Sequence swaps in a minibinder against an ATP-binding cassette protein

The target was an ATP-binding cassette domain-containing protein from Actinomycetota, possibly a single domain of it.

Target sequence: MPVTVAFSEVTFGYGGDPVLSAVDLTLSAGEFVVLAGPNGSGKSTLLRLCAGLLVPESGVVRVLDGSPREGAIRRRLGYVPQGLRAPGIVPVSVREVVGAGLVPARGLFRPLRDTDWTRVNGVLEAVGMSELAAECLFELSGGMQQRAMLARALVGEPEVILLDEPTTGIDQRFRPVIVDELRRRADRGATVVVVTHDPEDFHHVVDRIVVMGEGNLRELAHDEFHTAARMQ

Starting binder sequence: MDIFEFISEFDKLLKKLKDKNPEKIAAVRLALYYLRFEIIERGSESDEEIEEAFEEFLEEAVKVLPELKEFLEKFRRRR

Co-folded model of the target and the binder:
Amino acid sequence: MPVTVAFSEVTFGYGGDPVLSAVDLTLSAGEFVVLAGPNGSGKSTLLRLCAGLLVPESGVVRVLDGSPREGAIRRRLGYVPQGLRAPGIVPVSVREVVGAGLVPARGLFRPLRDTDWTRVNGVLEAVGMSELAAECLFELSGGMQQRAMLARALVGEPEVILLDEPTTGIDQRFRPVIVDELRRRADRGATVVVVTHDPEDFHHVVDRIVVMGEGNLRELAHDEFHTAARMQ
Amino acid sequence: MDIFEFISEFDKLLKKLKDKNPEKIAAVRLALYYLRFEIIERGSESDEEIEEAFEEFLEEAVKVLPELKEFLEKFRRRR
């Protein structure tokens, strides 16, 4: 399986002590990877480096045969941050938000075709939101908003999917729906990277668990997977 | 008026125009939501950077829908 994400001796800090110190990591197509650890351990920083939102202070981050800061690479990524930045004032529907995820494929200022809307409907069903498609996004619960943002990231069929706490705040009944959809994406060749402080949600789908702490990484052996939930 | 209120006002304007050039208006609205959720929400841009991105978006949108020129001028005047 080809390598899709590679960190080579990556160091990064926010102007102080490093959050990541000479980190090496390789991820391959089709892998479902959980990054676990306490808050402040560098999990989100690692995701932001993968997404091209941060520049390493030293070392190299490669994603999909290039730099994640290149536009051509970034449009092949799906990135779901934790939560929305600002309260919603715009009465945008769930369907419209998800459809915006196809803009890179269609081109700016070009309308979506019927086949594109079929893709939008398909991904909404995959995350359990078909009946909410016409609803105003910002009138929904935070967990429903998170599912819509996940659908928006998935609709473009990204090759690398980066998720920051994707099940936090989601009704427990829908957590398996989300997790199983992400597993199906990995089964079709995507690299799936989940940052979480609750790895128990993913134990039935995960290929690799990487525990982060104090700027370092330790990959768990398969026989250690049940102990990851206790480390939280 | 903050930038997110301007974005909301712009969306309302687009909805009023939809019967005139429906395909162009739909495409501009989709690009607005792409800007809102892909560019603005992902990044760590300052409020000034967001305003610059929205102004650049409006400049391009006016080329597709000249009816939007008055809104662009209104946005510039508040600065």
């Amino acid at each position: 399986m080809p390598v899709t994400v590679a960190f080579s001796e990556v160091t990064f800090g926010y102007g102080g002590d490093p959050v990541l110190s000479a980190v090496d990591l390789t991820l391959s197509a089709g892998e479902f990877v959980v990054l676990a650890g306490p808050n402040g351990s560098g999990k989100s920083t690692l995701l932001r480096l993968c997404a091209g939102l941060l520049v390493p202070e030293s070392g190299v981050v490669r994603v999909l045969d290039g730099s994640p800061r290149e536009g051509a690479i970034r449009r092949r990524l799906g990135y779901v941050p934790q939560g929305l930045r600002a309260p919603g004032i715009v009465p945008v529907s769930v369907r419209e938000v998800v459809g915006a995820g196809l803009v890179p494929a269609r081109g700016l200022f070009r309308p979506l075709r019927d086949t594109d809307w079929t893709r939008v409907n398909g991904v909404l069903e995959a995350v359990g939101m078909s009946e909410l498609a016409a609803e105003c996004l910002f009138e929904l619960s935070g967990g429903m908003q998170q599912r819509a943002m996940l659908a928006r990231a998935l609709v473009g069929e990204p090759e690398v999917i980066l998720l920051d706490e994707p099940t936090t705040g989601i009704d427990q009944r829908f957590r398996p729906v989300i997790v199983d959809e992400l597993r199906r994406r990995a089964d079709r060749g995507a690299t799936v990277v989940v940052v979480t402080h609750d790895p128990e949600d993913f134990h039935h789908v995960v290929d690799r668990i990487v525990v982060m702490g104090e700027g370092n990484l330790r990959e768990l052996a398969h026989d250690e997977f049940h102990t990851a939930a206790r480390m939280q | 008026m903050d930038i997110f209120e301007f974005i909301s006002e712009f969306d309302k304007l687009l909805k009023k125009l939809k019967d005139k050039n429906p395909e162009k208006i739909a495409a501009v609205r989709l690009a607005l939501y792409y800007l809102r959720f892909e560019i603005i929400e992902r990044g760590s841009e300052s409020d000034e950077e967001i305003e610059e991105a929205f102004e650049e978006f409006l400049e391009e949108a006016v080329k597709v829908l000249p009816e939007l020129k008055e809104f662009l001028e209104k946005f510039r005047r508040r600065r």

All structures and the effects of all swaps were inferred from computational predictions, not measured.

Design 1. Binding of the Y34F+F37L variant was assessed as far weaker in the model than that of the parent sequence, here the starting binder. F34 kept contact with target V103 and P104 and added A100. Binder F37 had filled a largely hydrophobic pocket of target L84, V92, V97, L137, F138, M149 and R152, whereas L37 reached only the last two. Leucine probably underfilled the pocket, though neither swap was tested alone.

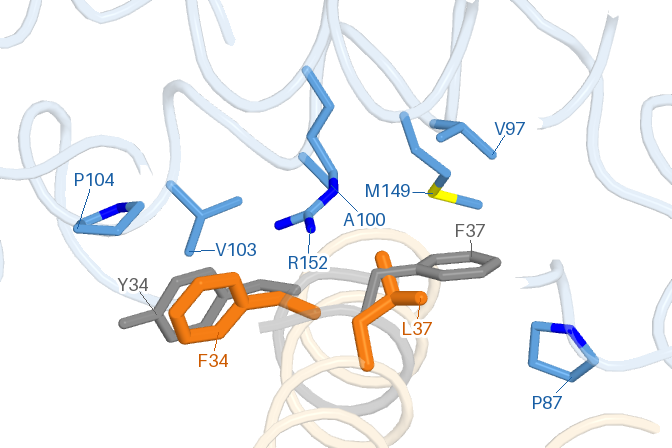
F37L and Y34F near target V103, P104, M149 and R152, with old side chains gray, new ones orange and target residues blue. The close-ups each come from a single predicted structure, whose polar contacts are dashed; the text counts only contacts that most of the models share.

Design 2. For F37Y+E45D+A61I, expected binding was much weaker than the parent's. Y37 retained target V97, M149 and R152 and gained A86, but lost the rest of the pocket, which may accommodate a hydroxyl poorly. D45 lacked the backbone hydrogen bond that E45 had made to target R85. I61, like the alanine, lay against target F109.

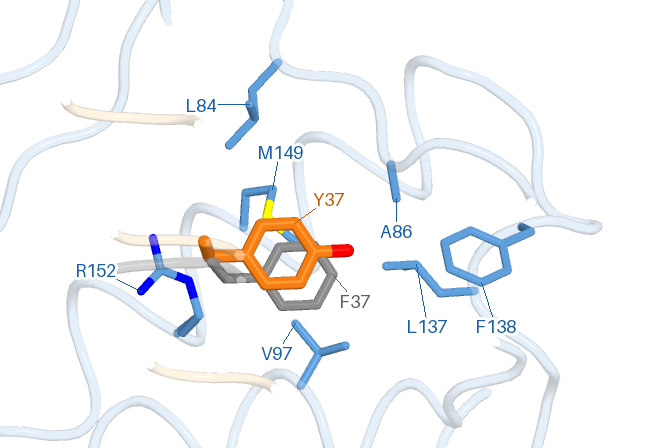
F37Y among target L84, V97, L137, F138, M149 and R152.

Design 3. As a variant of the parent sequence, E38M+E41R was a far weaker predicted binder, with no reliable placement on the target. Binder E38 had formed a salt bridge with target R152, and E41 had hydrogen-bonded to the backbone of target R85. Removing both acids and adding a positive charge plausibly clashed with this arginine-rich patch.

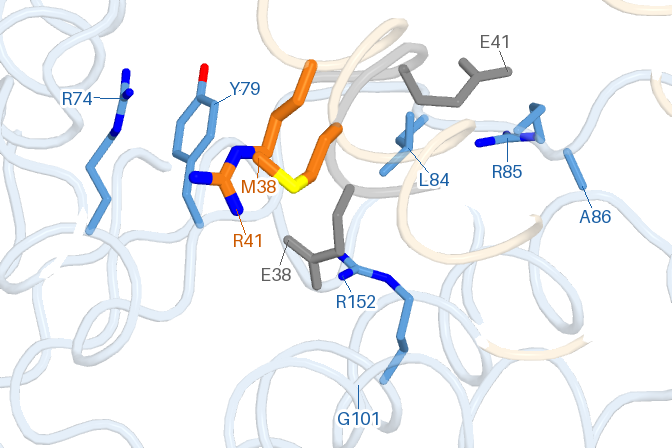
E41R and E38M near target R74, Y79, R85 and R152.

Design 4. Applied to this binder, A27E+E60D was predicted to be highly detrimental, and the bound position became uncertain. Binder A27 had nestled against target F109, R110 and P111, where a larger, charged side chain may not fit comfortably. Shortening binder E60 could also have cost its contact with target F109.

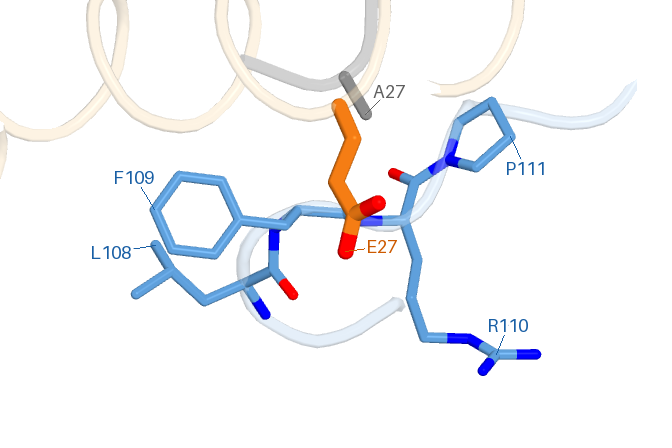
A27E, laid onto the earlier design's pose, beside target F109, R110 and P111.

Design 5. Modelled binding of Y34L+D47Q+V64S fell far below that of the parent sequence. Binder Y34 had rested on target V103 and P104, V64 had touched target F109, and D47 had only grazed target R85. Serine offers less nonpolar surface than valine, but without a dependable model of the complex the cause remained open.

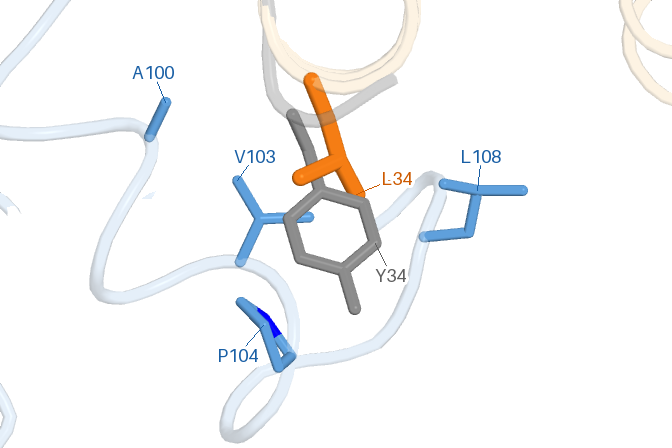
Y34L beside target A100, V103, P104 and L108.

Design 6. For K15S+L30A+E41Q, we expected much weaker binding than the parent's, and no trustworthy arrangement emerged. Binder L30 had covered target G99, A100, V103 and L112, a nonpolar patch that alanine would probably leave partly bare. The other swaps altered binder residues that had hydrogen-bonded to the target backbone, K15 at P91 and E41 at R85.

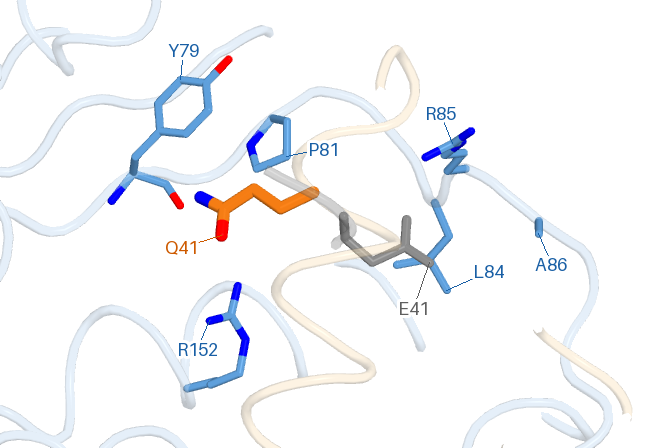
E41Q, laid onto the earlier design's pose, near target Y79, R85 and R152.

Design 7. The I40V+A61V+V64Q variant was a weaker predicted binder than the parent sequence. V40 lost the isoleucine's marginal contact with target R85, while V61 and Q64 both still touched target F109. A bulkier or more polar neighbor might suit that ring less, but the contacts did not clearly explain the decline.

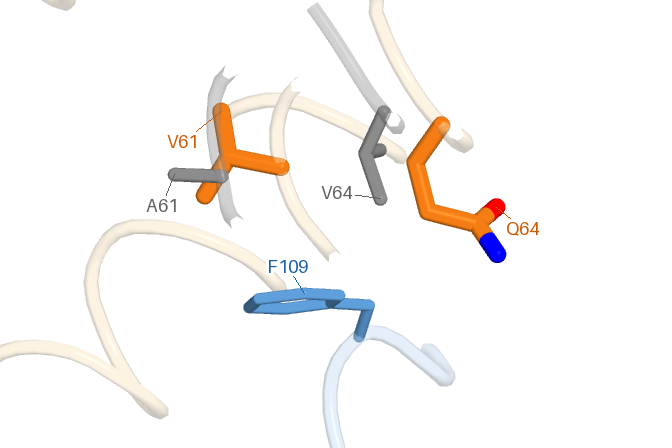
A61V and V64Q around target F109.

Design 8. I25V+Y34D+R36F was predicted to benefit binding, and it became the parent sequence. Binder R36 had only skimmed the target, whereas F36 settled against target V90 and F138, nonpolar partners well suited to an aromatic ring. D34 kept the tyrosine's contacts with target V103 and P104, and position 25 had no consistent contact before or after. Binder Y33 also gained target V90, while K15 lost its hydrogen bond to target P91. F36 was the likeliest contributor, but it was not isolated.

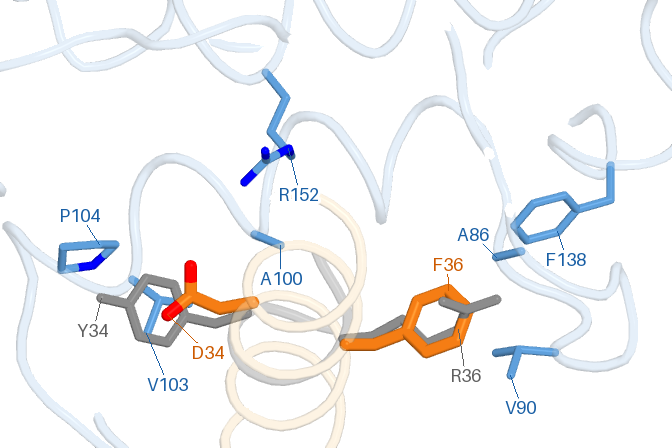
Y34D and R36F near target V90, V103, P104 and F138.

Design 9. Binding of A27Q+F37L+E60R was computed to be far weaker than that of the new parent. Q27 lost the alanine's contact with target F109, and L37 kept only target V97, M149 and R152, again suggesting an underfilled pocket. R60 stayed on target F109 but exchanged L108 for R106 and G107. A new salt bridge from binder E56 to target R106 did not compensate.

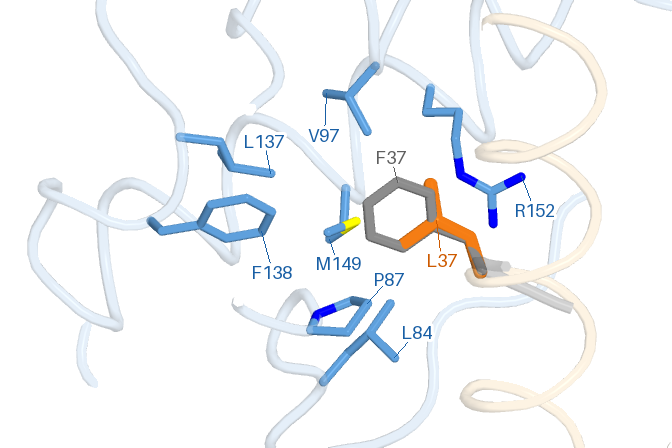
F37L among target L84, V97, L137, F138, M149 and R152.

Design 10. For K15F+V28I+F37Y, expected binding was much weaker than the parent's. F15 found no regular partner, where the lysine had brushed target P91, and I28 preserved the valine's contact with target F109. Y37 held only target V97 and M149, while neighboring binder F36 came away from target V90 and F138. The hydroxyl may have unsettled both rings.

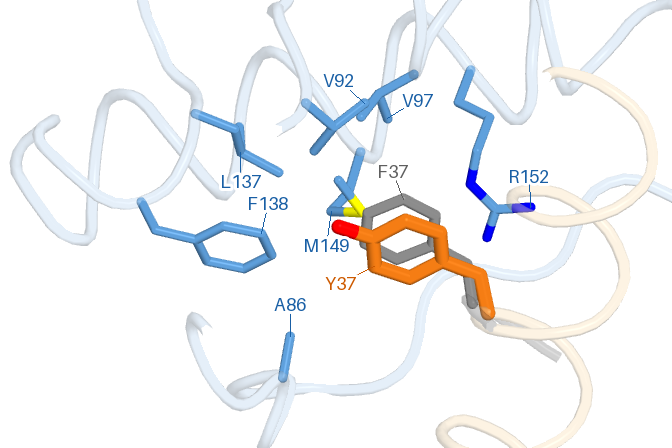
F37Y near target V92, V97, F138, M149 and R152.

Design 11. S8A+E60K was a stronger predicted binder and was carried forward as the parent sequence. A8 stayed against target I89 despite giving up the serine's hydrogen bond to its backbone. K60 touched target L108 and F109, as the glutamate had, and binder E41 gained target Y79. Alanine favors helices and lysine can lay its long chain along nonpolar residues, but such similar contacts left the source of the gain unclear.

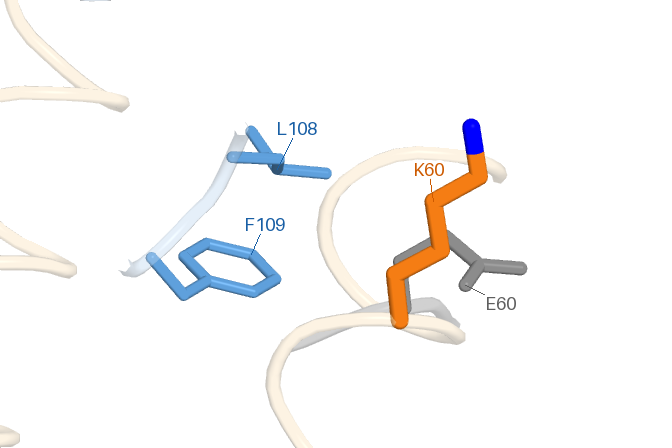
E60K beside target L108 and F109.

Design 12. D34W+I40D was predicted to be about neutral for binding, and the parent sequence was retained. W34 added target A100 and L108 to the aspartate's V103 and P104. D40 kept the isoleucine's contacts with target L84 and A86 and formed hydrogen bonds with target R85 and A86. Burying an acid may have offset these gains, as may the contacts lost between binder A27 and target R110 and between binder K60 and target L108.

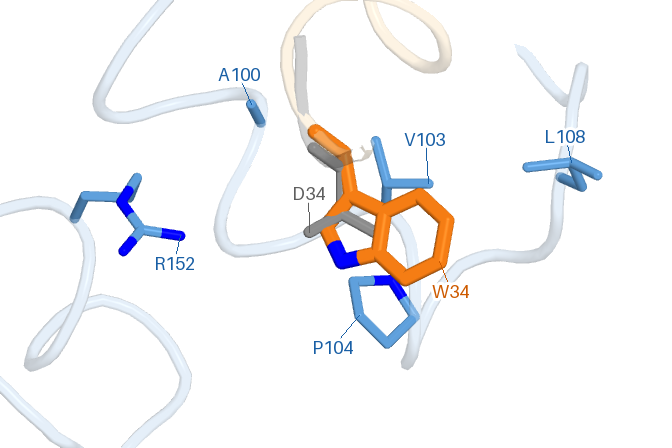
D34W beside target A100, V103, P104 and L108.

Design 13. Modelled binding of D34L+E38Y+F57S was far weaker than that of the parent, and the binder could not be placed with confidence. Binder D34 had met target V103 and P104, E38 had been only loosely near target R152, and F57 had pressed against target F109. Losing that aromatic pairing was a plausible cause, although leucine at 34 had also been present in design 5.

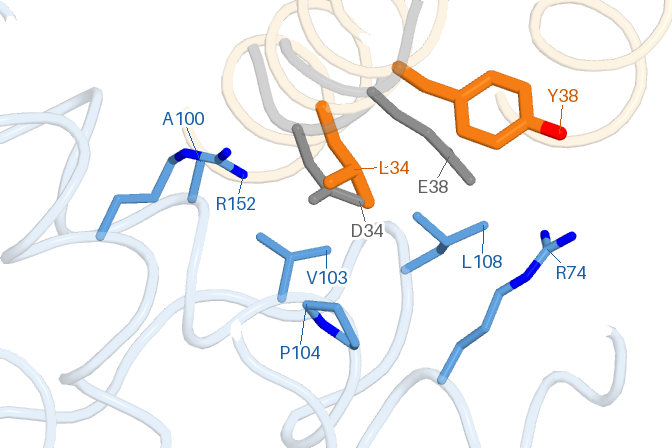
D34L and E38Y near target R74, V103, P104 and R152.

Design 14. For Y33F+F37Y+V64Y, we expected weaker binding than the parent's. F33 matched the tyrosine's contacts with target V90, V92 and E96, and Y64 added a hydrogen bond to the backbone of target F109. Y37, however, lost target L84 and L137, and binder F36 again left target V90 and F138. The recurrence pointed to position 37, though only by inference.

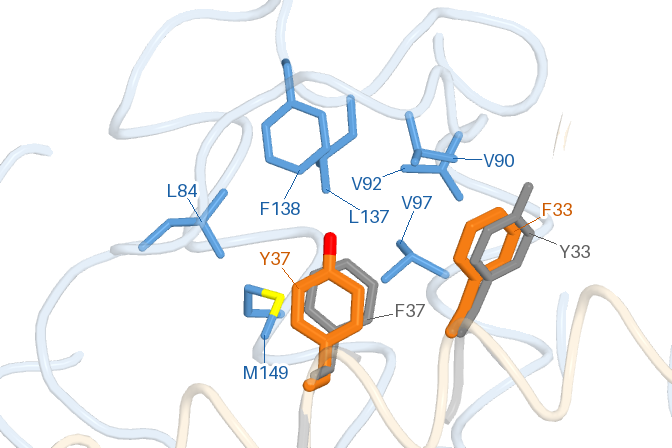
F37Y and Y33F near target L84, V90, V92, L137 and F138.

Design 15. L13F+E41P was a weaker predicted binder than the parent sequence. Binder position 13 had no lasting target contact in either form. E41 had touched target Y79 and P81 and formed a salt bridge with R152, whereas P41 touched only target P81 and M149. Proline removed the charge pair and may have distorted the helix, since adjacent binder I40 also lost target L84 and A86.

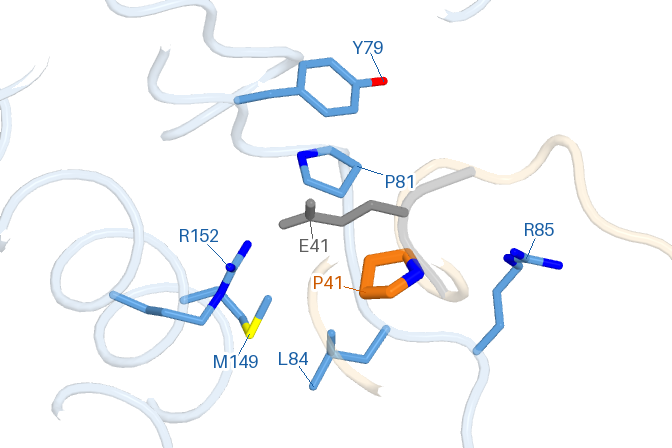
E41P near target Y79, P81, M149 and R152.

Design 16. E23T+F57A+K60R was predicted to be highly detrimental to binding. T23 still touched target P111, and R60 still touched target L108 and F109. A57, unlike the phenylalanine, scarcely reached target F109. Loss of the ring was the most evident explanation and could also have weakened the binder's fold, though arginine at 60 had accompanied a large drop in design 9 too.

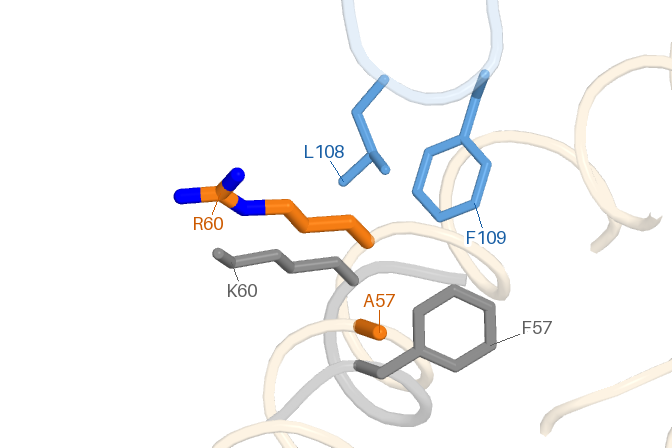
K60R and F57A beside target L108 and F109.

The best design overall was design 11, which combined S8A+I25V+Y34D+R36F+E60K. Its modelled interface was confident, and its predicted binding was far stronger than that of the starting binder.

Final binder sequence: MDIFEFIAEFDKLLKKLKDKNPEKVAAVRLALYDLFFEIIERGSESDEEIEEAFEEFLEKAVKVLPELKEFLEKFRRRR

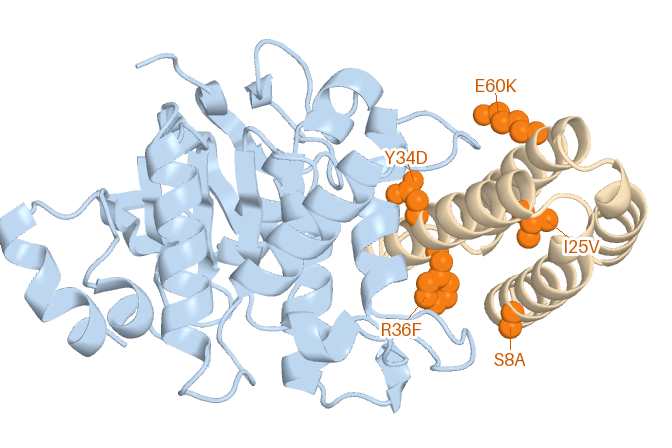
The whole final complex, with the target pale blue, the binder pale orange and side chains that differ from the start as orange spheres.

The predictions favored a binder that covered two hydrophobic sites, although swaps were always grouped, so preferences at single positions remained inferences. At the first site, they favored binder F37 in the pocket of target L84, V97, L137, M149 and R152, supported by F36 on target V90 and F138. At the second, they favored surrounding target F109 with small A27 and A61, nonpolar V28 and V64, aromatic F57 and the long chain of K60. Between the sites, binder L30 and Y33 supplied further packing. Salt bridges joined binder E41 to target R152 and binder R29 to target E96. Binder position 34 accepted both aspartate and tryptophan, so extra contact there was not clearly rewarded.

The predictions argued against leucine or tyrosine at binder position 37, larger polar residues at 27, small residues at 30 or 57, and loss of the acid at 41. Leucine at 34 and arginine at 60 also appeared only in designs with much weaker predicted binding.